The starting design was a 94-residue minibinder that paired its third strand with a strand of its target, ribosome small subunit-dependent GTPase A from Enterobacteriaceae.

Target sequence: ADGVSVKGIVEAVHDRASALTRPDFYDGVKPIAANIDQIVVVSAILPELSLNIIDRYLVACAAQDIEPLIVLNKIDLLDDDGLRFVNEQMDIYRNIGYRVLLVSSRTQDGLKPLEAALTDRISIFAGQSGVGKSSLLNALLGLNEDQILT

Starting binder: QNSVNVDLFLNPDGTFRLKRLFTYGDITIFSSAVIPPDEIEIDLDDYTLRDIERAARVAYNRAKEAFGPLLREDPENFIMRFIDPKGRVWERRI

A model of the two together, with the target as the first chain:
């Protein structure tokens, strides 16, 4: 039997919606900032796409001179109109020079470009509670825990 | 508590990808790297547990180099996994 588990999902302390904009994130990153190549700012249409929260993370990245990567998760929930809406919102960031990737941890859509963006880099994953940060990390780990060795 | 999980994937073309997850307090840190083929060599058709352990040692050393300033002491949980192209998993606690 393989020994794979869903350990990332048990990252258990909910980052409350407001926790991602608090000084605690900045203070937690500051001591290790010199060792970090980028901060992955994870957002999603659910529970709420908040540009204000994204902006606060981008300010924290700039303060520490760390490159941000914006990742919009849960695109599997979007129909064509929803995807157009999200891309219009993300174009605000693209137009000023930020990189944005649209992904789904559930369907694995967009995960190969994300994996490429993470390659040879040390990245912090940040995001408000409920955007699927833990599920995204588990999907990136590429666990094949359901396969049985023969 | 600080922990390190290191997954070493053997790809169908014989190359390796190293994925590392490190928790530092409430912060989650992720890194991924493709291992140059001359750093770990393995026979896709005929590899043993000894070959897996040799590859795991390289992965361990790379993890310590990548997180060195944050890993001044050995982490409480250092878990290494080797995943072959068929998805079979070997796990070692170090």
């Amino acid at each position: 039997a393989d020994g794979v588990s869903v350990k990332g999902i048990v990252e258990a302390v909910h980052d409350r919606a407001s926790a991602l904009t608090r000084p605690d994130f900045y203070d937690g990153v500051k001591p290790i900032a010199a060792n970090i190549d980028q901060i992955v700012v994870v957002s999603a249409i659910l529970p709420e796409l908040s540009l204000n929260i994204i902006d606060r993370y981008l300010v924290a990245c700039a303060a520490q001179d760390i490159e941000p990567l914006i990742v919009l998760n849960k695109i599997d929930l979007l129909d064509d109109d929803g995807l157009r809406f999200v891309n219009e919102q993300m174009d605000i960031y693209r137009n000023i020079g930020y990189r944005v990737l649209l992904v789904s941890s559930r369907t694995q859509d967009g995960l190969k470009p994300l994996e490429a963006a993470l390659t040879d880099r040390i990245s912090i994953f940040a995001g408000q509670s409920g955007v699927g940060k833990s599920s995204l990390l588990n999907a990136l780990l590429g666990l094949n825990e359901d396969q049985i060795l023969t | 508590q600080n922990s390190v999980n290191v997954d070493l994937f053997l790809n169908p073309d014989g190359t390796f990808r190293l994925k590392r997850l490190f928790t530092y307090g409430d912060i989650t840190i992720f890194s991924s790297a493709v291992i140059p083929p001359d750093e770990i060599e393995i026979d896709l058709d005929d590899y043993t547990l000894r070959d897996i352990e040799r590859a795991a040692r390289v992965a361990y050393n790379r993890a310590k180099e990548a997180f060195g300033p944050l890993l001044r002491e050995d982490p409480e949980n250092f878990i290494m996994r080797f995943i072959d192209p068929k998805g079979r998993v070997w796990e070692r606690r170090i």

All structures and binding effects here came from computation, not measurement.

Binder Thr28, Phe30 and Ser32 formed backbone hydrogen bonds with target Phe125, Ser123 and Asp120, respectively. The Phe30 ring lay in a hydrophobic patch, while binder Ile27, Ile29 and Ser31 covered a surface that included target Ile32, Ile36, Ile122 and Ile124. From the binder's second strand, Arg17 and Lys19 reached target Glu115.

The first round made V89W+E91S in the binder's fifth strand, where neither original residue had a lasting contact with the target. Predicted affinity fell. The binder shifted, with Trp89 grazing target Ser5 and Val6 and Ser91 hydrogen bonding to the backbone of target Val4. These peripheral contacts apparently did not repay the cost of the change.

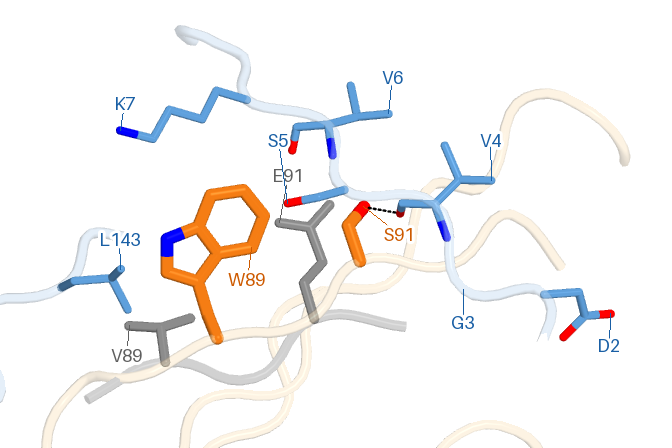
V89W+E91S near target Val4, Ser5 and Val6, with old side chains in gray, new ones in orange and target residues in blue. Here and below, any dashes link polar atoms that lie close in one sampled model; the text counts only contacts that most of the models share.

Round two tried K19V on the starting design. Binder Lys19 formed a salt bridge with target Glu115, hydrogen bonded to the backbone of Leu140 and leaned on Leu141. The mutation was predicted to be severely damaging. Valine kept only the Leu141 contact, and binder Arg17 also lost its hydrogen bond to target Thr119. The site probably needs the reach and positive charge of lysine.

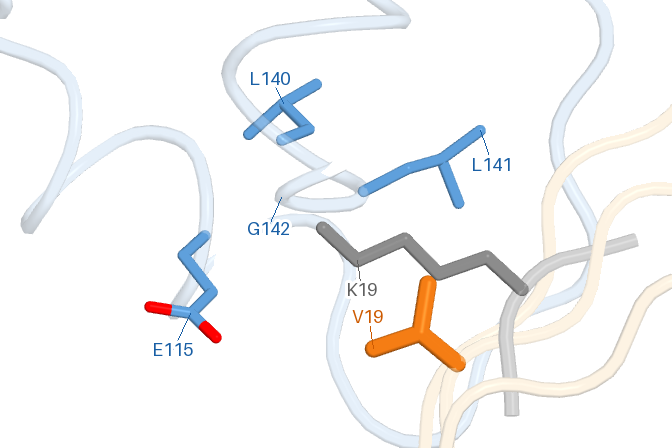
K19V beside target Glu115, Leu140 and Leu141.

In round three, K86G removed a binder loop side chain that had no regular partner on the target. Predicted affinity was essentially unchanged, and the mutation was not kept. Gly86 only brushed target Ile148, suggesting that the lysine had contributed little.

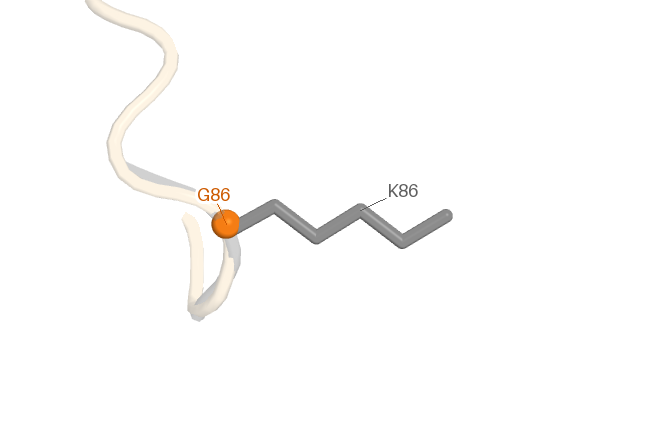
K86G, with the old binder superimposed on the new pose and no target residue near enough to draw.

Round four combined V34N+K86H. Binder Val34, on the third strand, lightly touched target Thr119 and Asp120, while Lys86 lay outside the interface. Predicted affinity fell sharply. Asn34 kept the same faint contacts and His86 skimmed target Gln147 and Ile148, but the binder moved, separating its Ile27 from target Ile32 and its Ile29 from target Ile36. The lost hydrophobic packing may explain the fall, though neither mutation could be singled out.

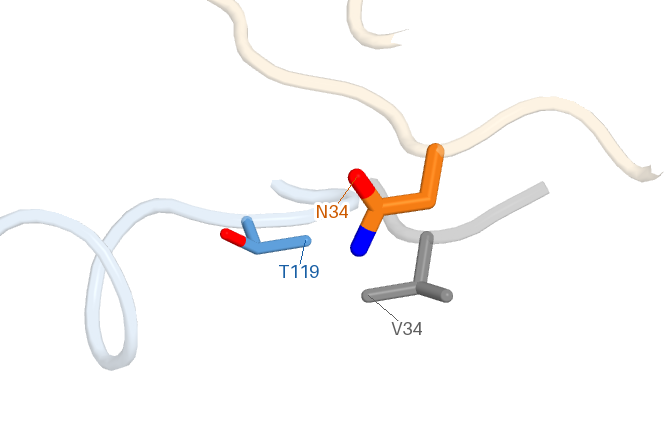
V34N next to target Thr119.

Round five applied V89W alone to the starting design, replacing a fifth-strand valine that did not engage the target. This was predicted to be damaging. Trp89 found no stable partner, the binder shifted, and its Ile27 left target Ile32. The tryptophan was thus enough to lower predicted affinity without E91S, perhaps because its bulk disturbed how the binder sat.

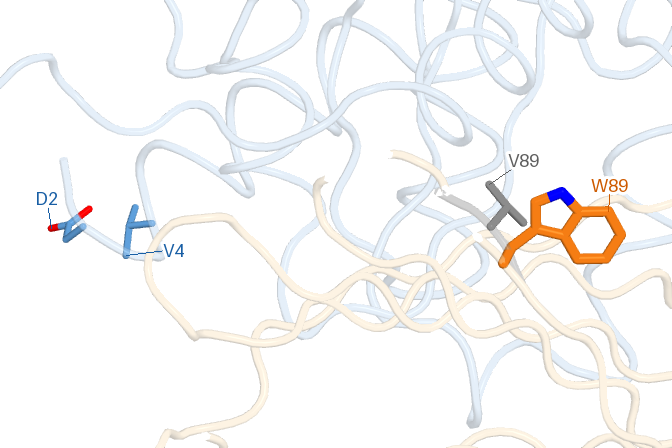
V89W with target Asp2 and Val4.

Round six placed S31R in the pairing strand, where the small binder serine rested against target Ile122. Predicted affinity fell steeply, and the binder could no longer be placed reliably on the target. There were no contacts to interpret, but a long, charged side chain plausibly did not fit against that isoleucine.

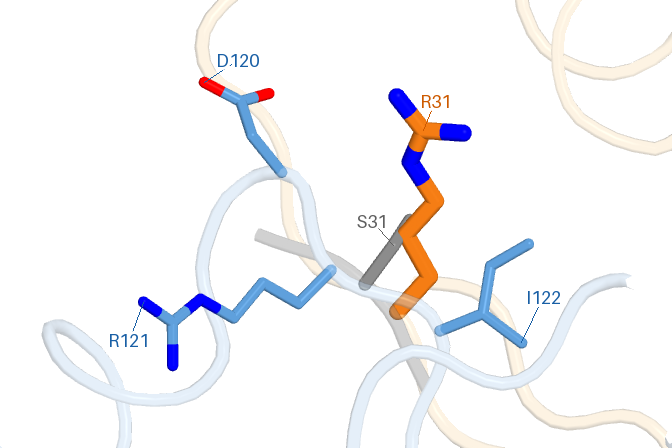
S31R alongside target Asp120, Arg121 and Ile122.

Next along the strand, binder Ser32 shared a backbone hydrogen bond with target Asp120. Its mutation in round seven, S32N, was predicted to be highly damaging. The binding arrangement again became uncertain. Asparagine can make the same backbone bond in principle, so its larger side chain or different conformational preferences may have been responsible.

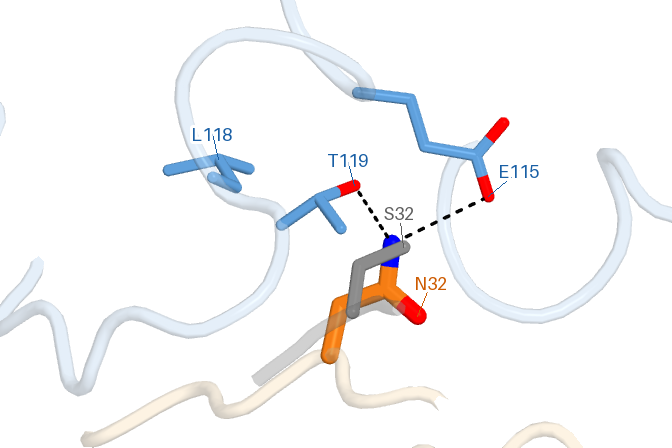
S32N near target Glu115, Leu118 and Thr119.

Round eight made I29P+A66G. Binder Ile29 sat against target Ile36, and Ala66, in the binder's helix, just reached target Ile122. A large fall in predicted affinity followed. Pro29 made only glancing contacts, and binder Thr28 lost both its backbone bond to target Phe125 and its packing against Leu137, although binder Ser32 gained a hydrogen bond to target Glu115. Proline lacks an amide hydrogen and distorts strands, while glycine can loosen helices, so either mutation could have contributed.

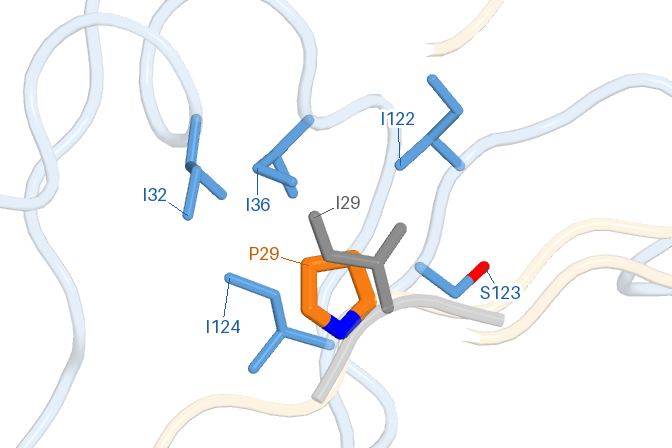
I29P among target Ile32, Ile36, Ile122, Ser123 and Ile124.

Round nine introduced T28M, still on the starting design. Binder Thr28 paired its backbone with target Phe125 and contacted Leu137. Predicted affinity rose, making this the best design so far, and Met28 was carried forward. It retained both contacts and also lay against target Lys133. As the binder resettled, its Ile29 met target Ile124 and its Ser32 hydrogen bonded to target Glu115, while its Ile27 left target Gly28 and Ile124. The longer, flexible, nonpolar side chain probably filled the space beside the target helix more fully.

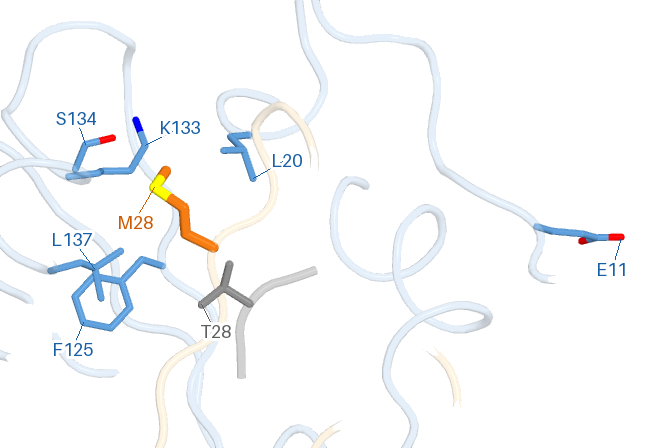
T28M with target Phe125, Lys133, Ser134 and Leu137.

Round ten added R72F to the Met28 design, at a binder loop position with no persistent target contact. The mutation was predicted to be tolerated, with no clear gain, and was set aside. Phe72 did not engage the target either, which likely explains the result. Binder Leu70 lost its contact with target Ile32 at little apparent cost.

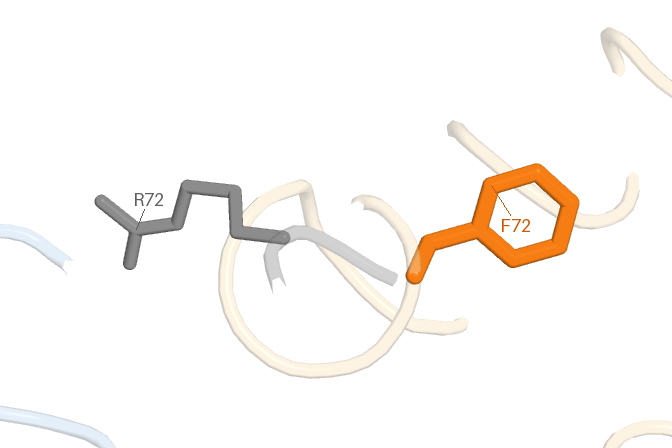
R72F, with the old binder overlaid on the new pose and no target residue within drawing range.

In round eleven, A66W enlarged the binder's helical alanine that grazed target Ile122. Predicted affinity fell relative to the best design so far. Trp66 pressed against target Asp120 and Ile122, but the binder shifted. Its Ile29 left target Ile124, its Ser31 lost a hydrogen bond to the backbone of target Arg121, and its Ser32 lost the one to target Glu115. The large ring seemed to gain its contacts at the pairing strand's expense.

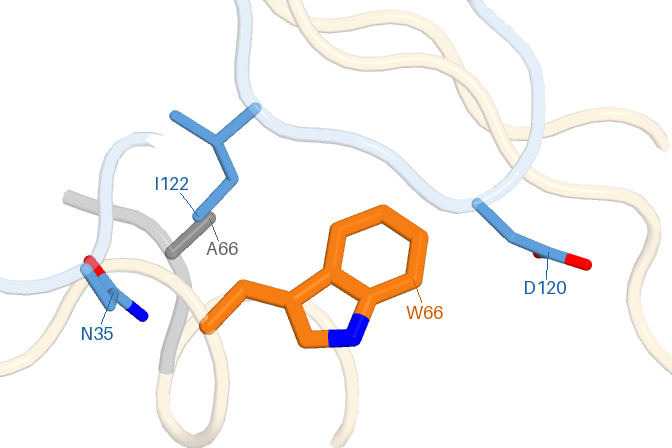
A66W beside target Asn35, Asp120 and Ile122.

Round twelve tested D7N+M80L. Binder Asp7, on the first strand, made slight contact with target Leu141, and Met80, on the fourth, had no consistent target contact. The pair was predicted to be advantageous, and both mutations joined T28M in the best design so far. In an adjusted pose, Asn7 rested on target Leu141 and hydrogen bonded to its backbone, while Leu80 stayed out of the interface. Unlike aspartate, asparagine can donate a hydrogen bond to a backbone carbonyl. That offers a plausible reason, but an effect of Leu80 on the binder's fold could not be excluded.

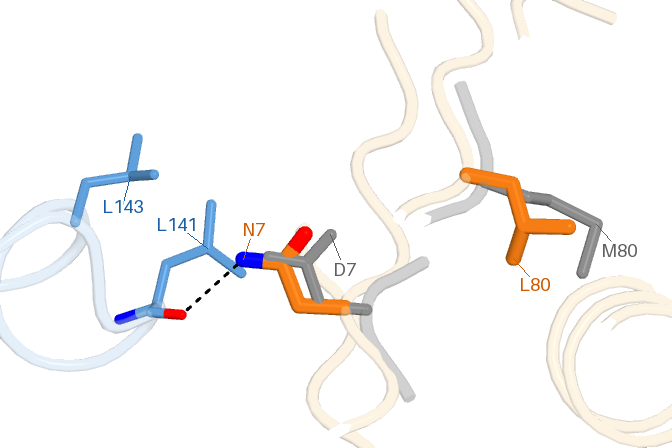
D7N+M80L, shown with target Leu141 and Leu143.

Round thirteen made F30R in this triple mutant. Binder Phe30 nestled among target Leu118, Phe125, Leu137, Leu140 and Leu141, with its backbone bonded to Ser123. Predicted affinity fell a long way. Arg30 kept the backbone bond and formed a salt bridge with target Glu115, but no longer packed against Leu140 or Leu141. Binder Arg17 gave up its packing against target Glu115 and gained a salt bridge to Asp146, and binder Asn11 hydrogen bonded to target Asn144. The new polar contacts probably could not offset putting a charge in the hydrophobic patch.

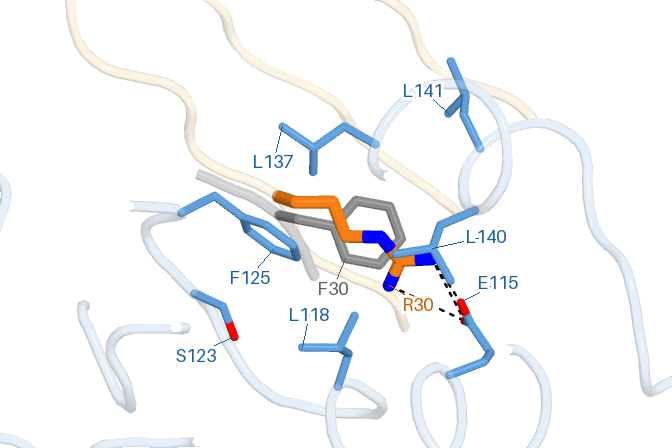
F30R amid target Glu115, Leu118, Phe125, Leu137, Leu140 and Leu141.

Round fourteen tried A63V at a binder helix position that lay off the interface. Predicted affinity held about level, and the alanine was retained. Val63 likewise stayed clear of the target, so the extra bulk seemed easily accommodated. A new contact between binder Asn11 and target Glu145 brought no evident benefit.

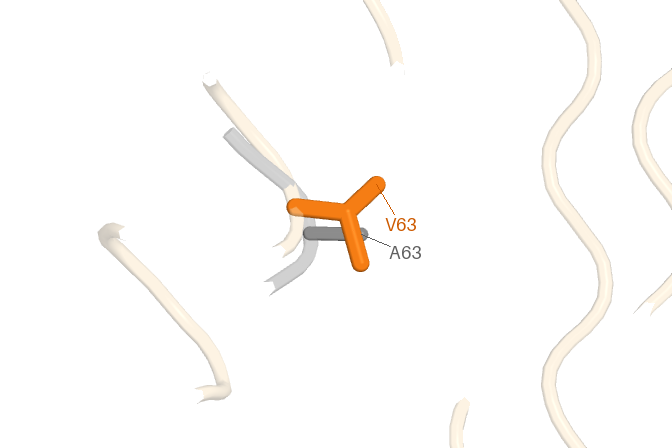
A63V, with no target residue close enough to show.

Round fifteen paired L21Y+G87P. Binder Leu21, on the second strand, lay against target Leu137 and Leu141, whereas Gly87, on the fifth, had no settled target contact. The combination was predicted to be strongly damaging. Tyr21 still met both leucines, and Pro87 found no partner. The binder moved, bringing its Met28 against target Ser134 but costing it the Asn7 hydrogen bond and the Phe30 packing with target Leu141. Tyrosine may have crowded the patch, or proline may have strained the fold; their effects were not separated.

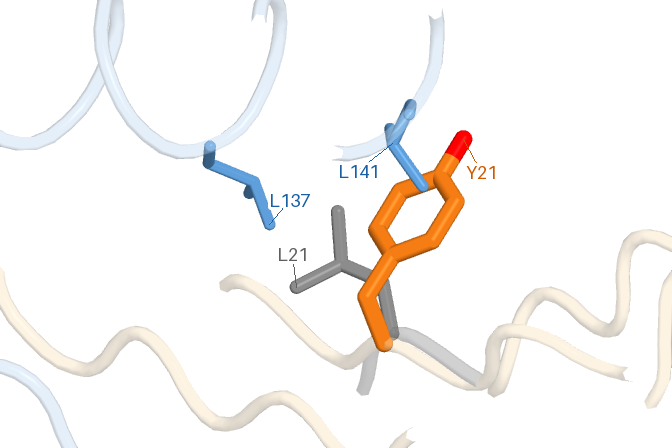
L21Y by target Leu137 and Leu141, with the old binder superimposed on the new pose.

The best design overall was D7N+T28M+M80L, from round twelve. Its predicted affinity was far above that of the starting design, and its interface was modelled with confidence.

Final binder: QNSVNVNLFLNPDGTFRLKRLFTYGDIMIFSSAVIPPDEIEIDLDDYTLRDIERAARVAYNRAKEAFGPLLREDPENFILRFIDPKGRVWERRI

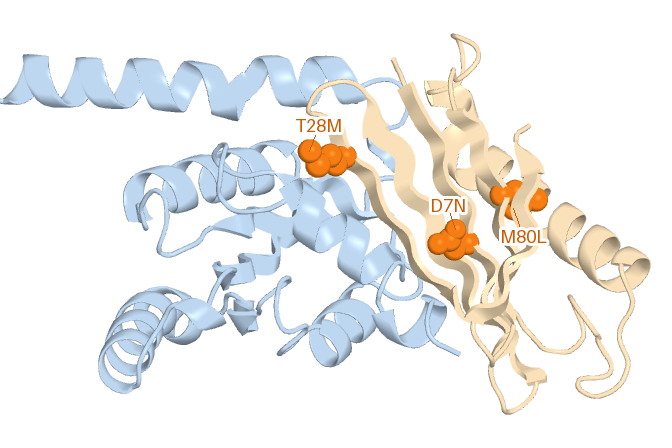
The whole final complex, with the target in pale blue, the binder in pale orange and the side chains changed by D7N+T28M+M80L as orange spheres.

Taken together, the predictions favored a binder strand that paired with the target backbone through positions 28, 30 and 32. They preferred a long, nonpolar methionine at 28 against target Lys133 and Leu137, an aromatic Phe30 in the leucine-rich patch around target Phe125, and small serines at 31 and 32. Hydrophobic binder Leu21, Ile27 and Ile29 extended the packing. At the rim, the predictions favored a long, positive Lys19 to join binder Arg17 at target Glu115, and a neutral hydrogen bond donor at binder position 7 facing target Leu141, although Asn7 was tested only with Leu80.

The predictions argued against a charge at binder position 30, a short nonpolar residue at 19, larger side chains at 31 or 32, and tryptophan at 66 or 89. Prolines in strands also looked unfavorable, on evidence from paired mutations only. New contacts generally did not pay when they came at the cost of the strand pairing or the central hydrophobic patch.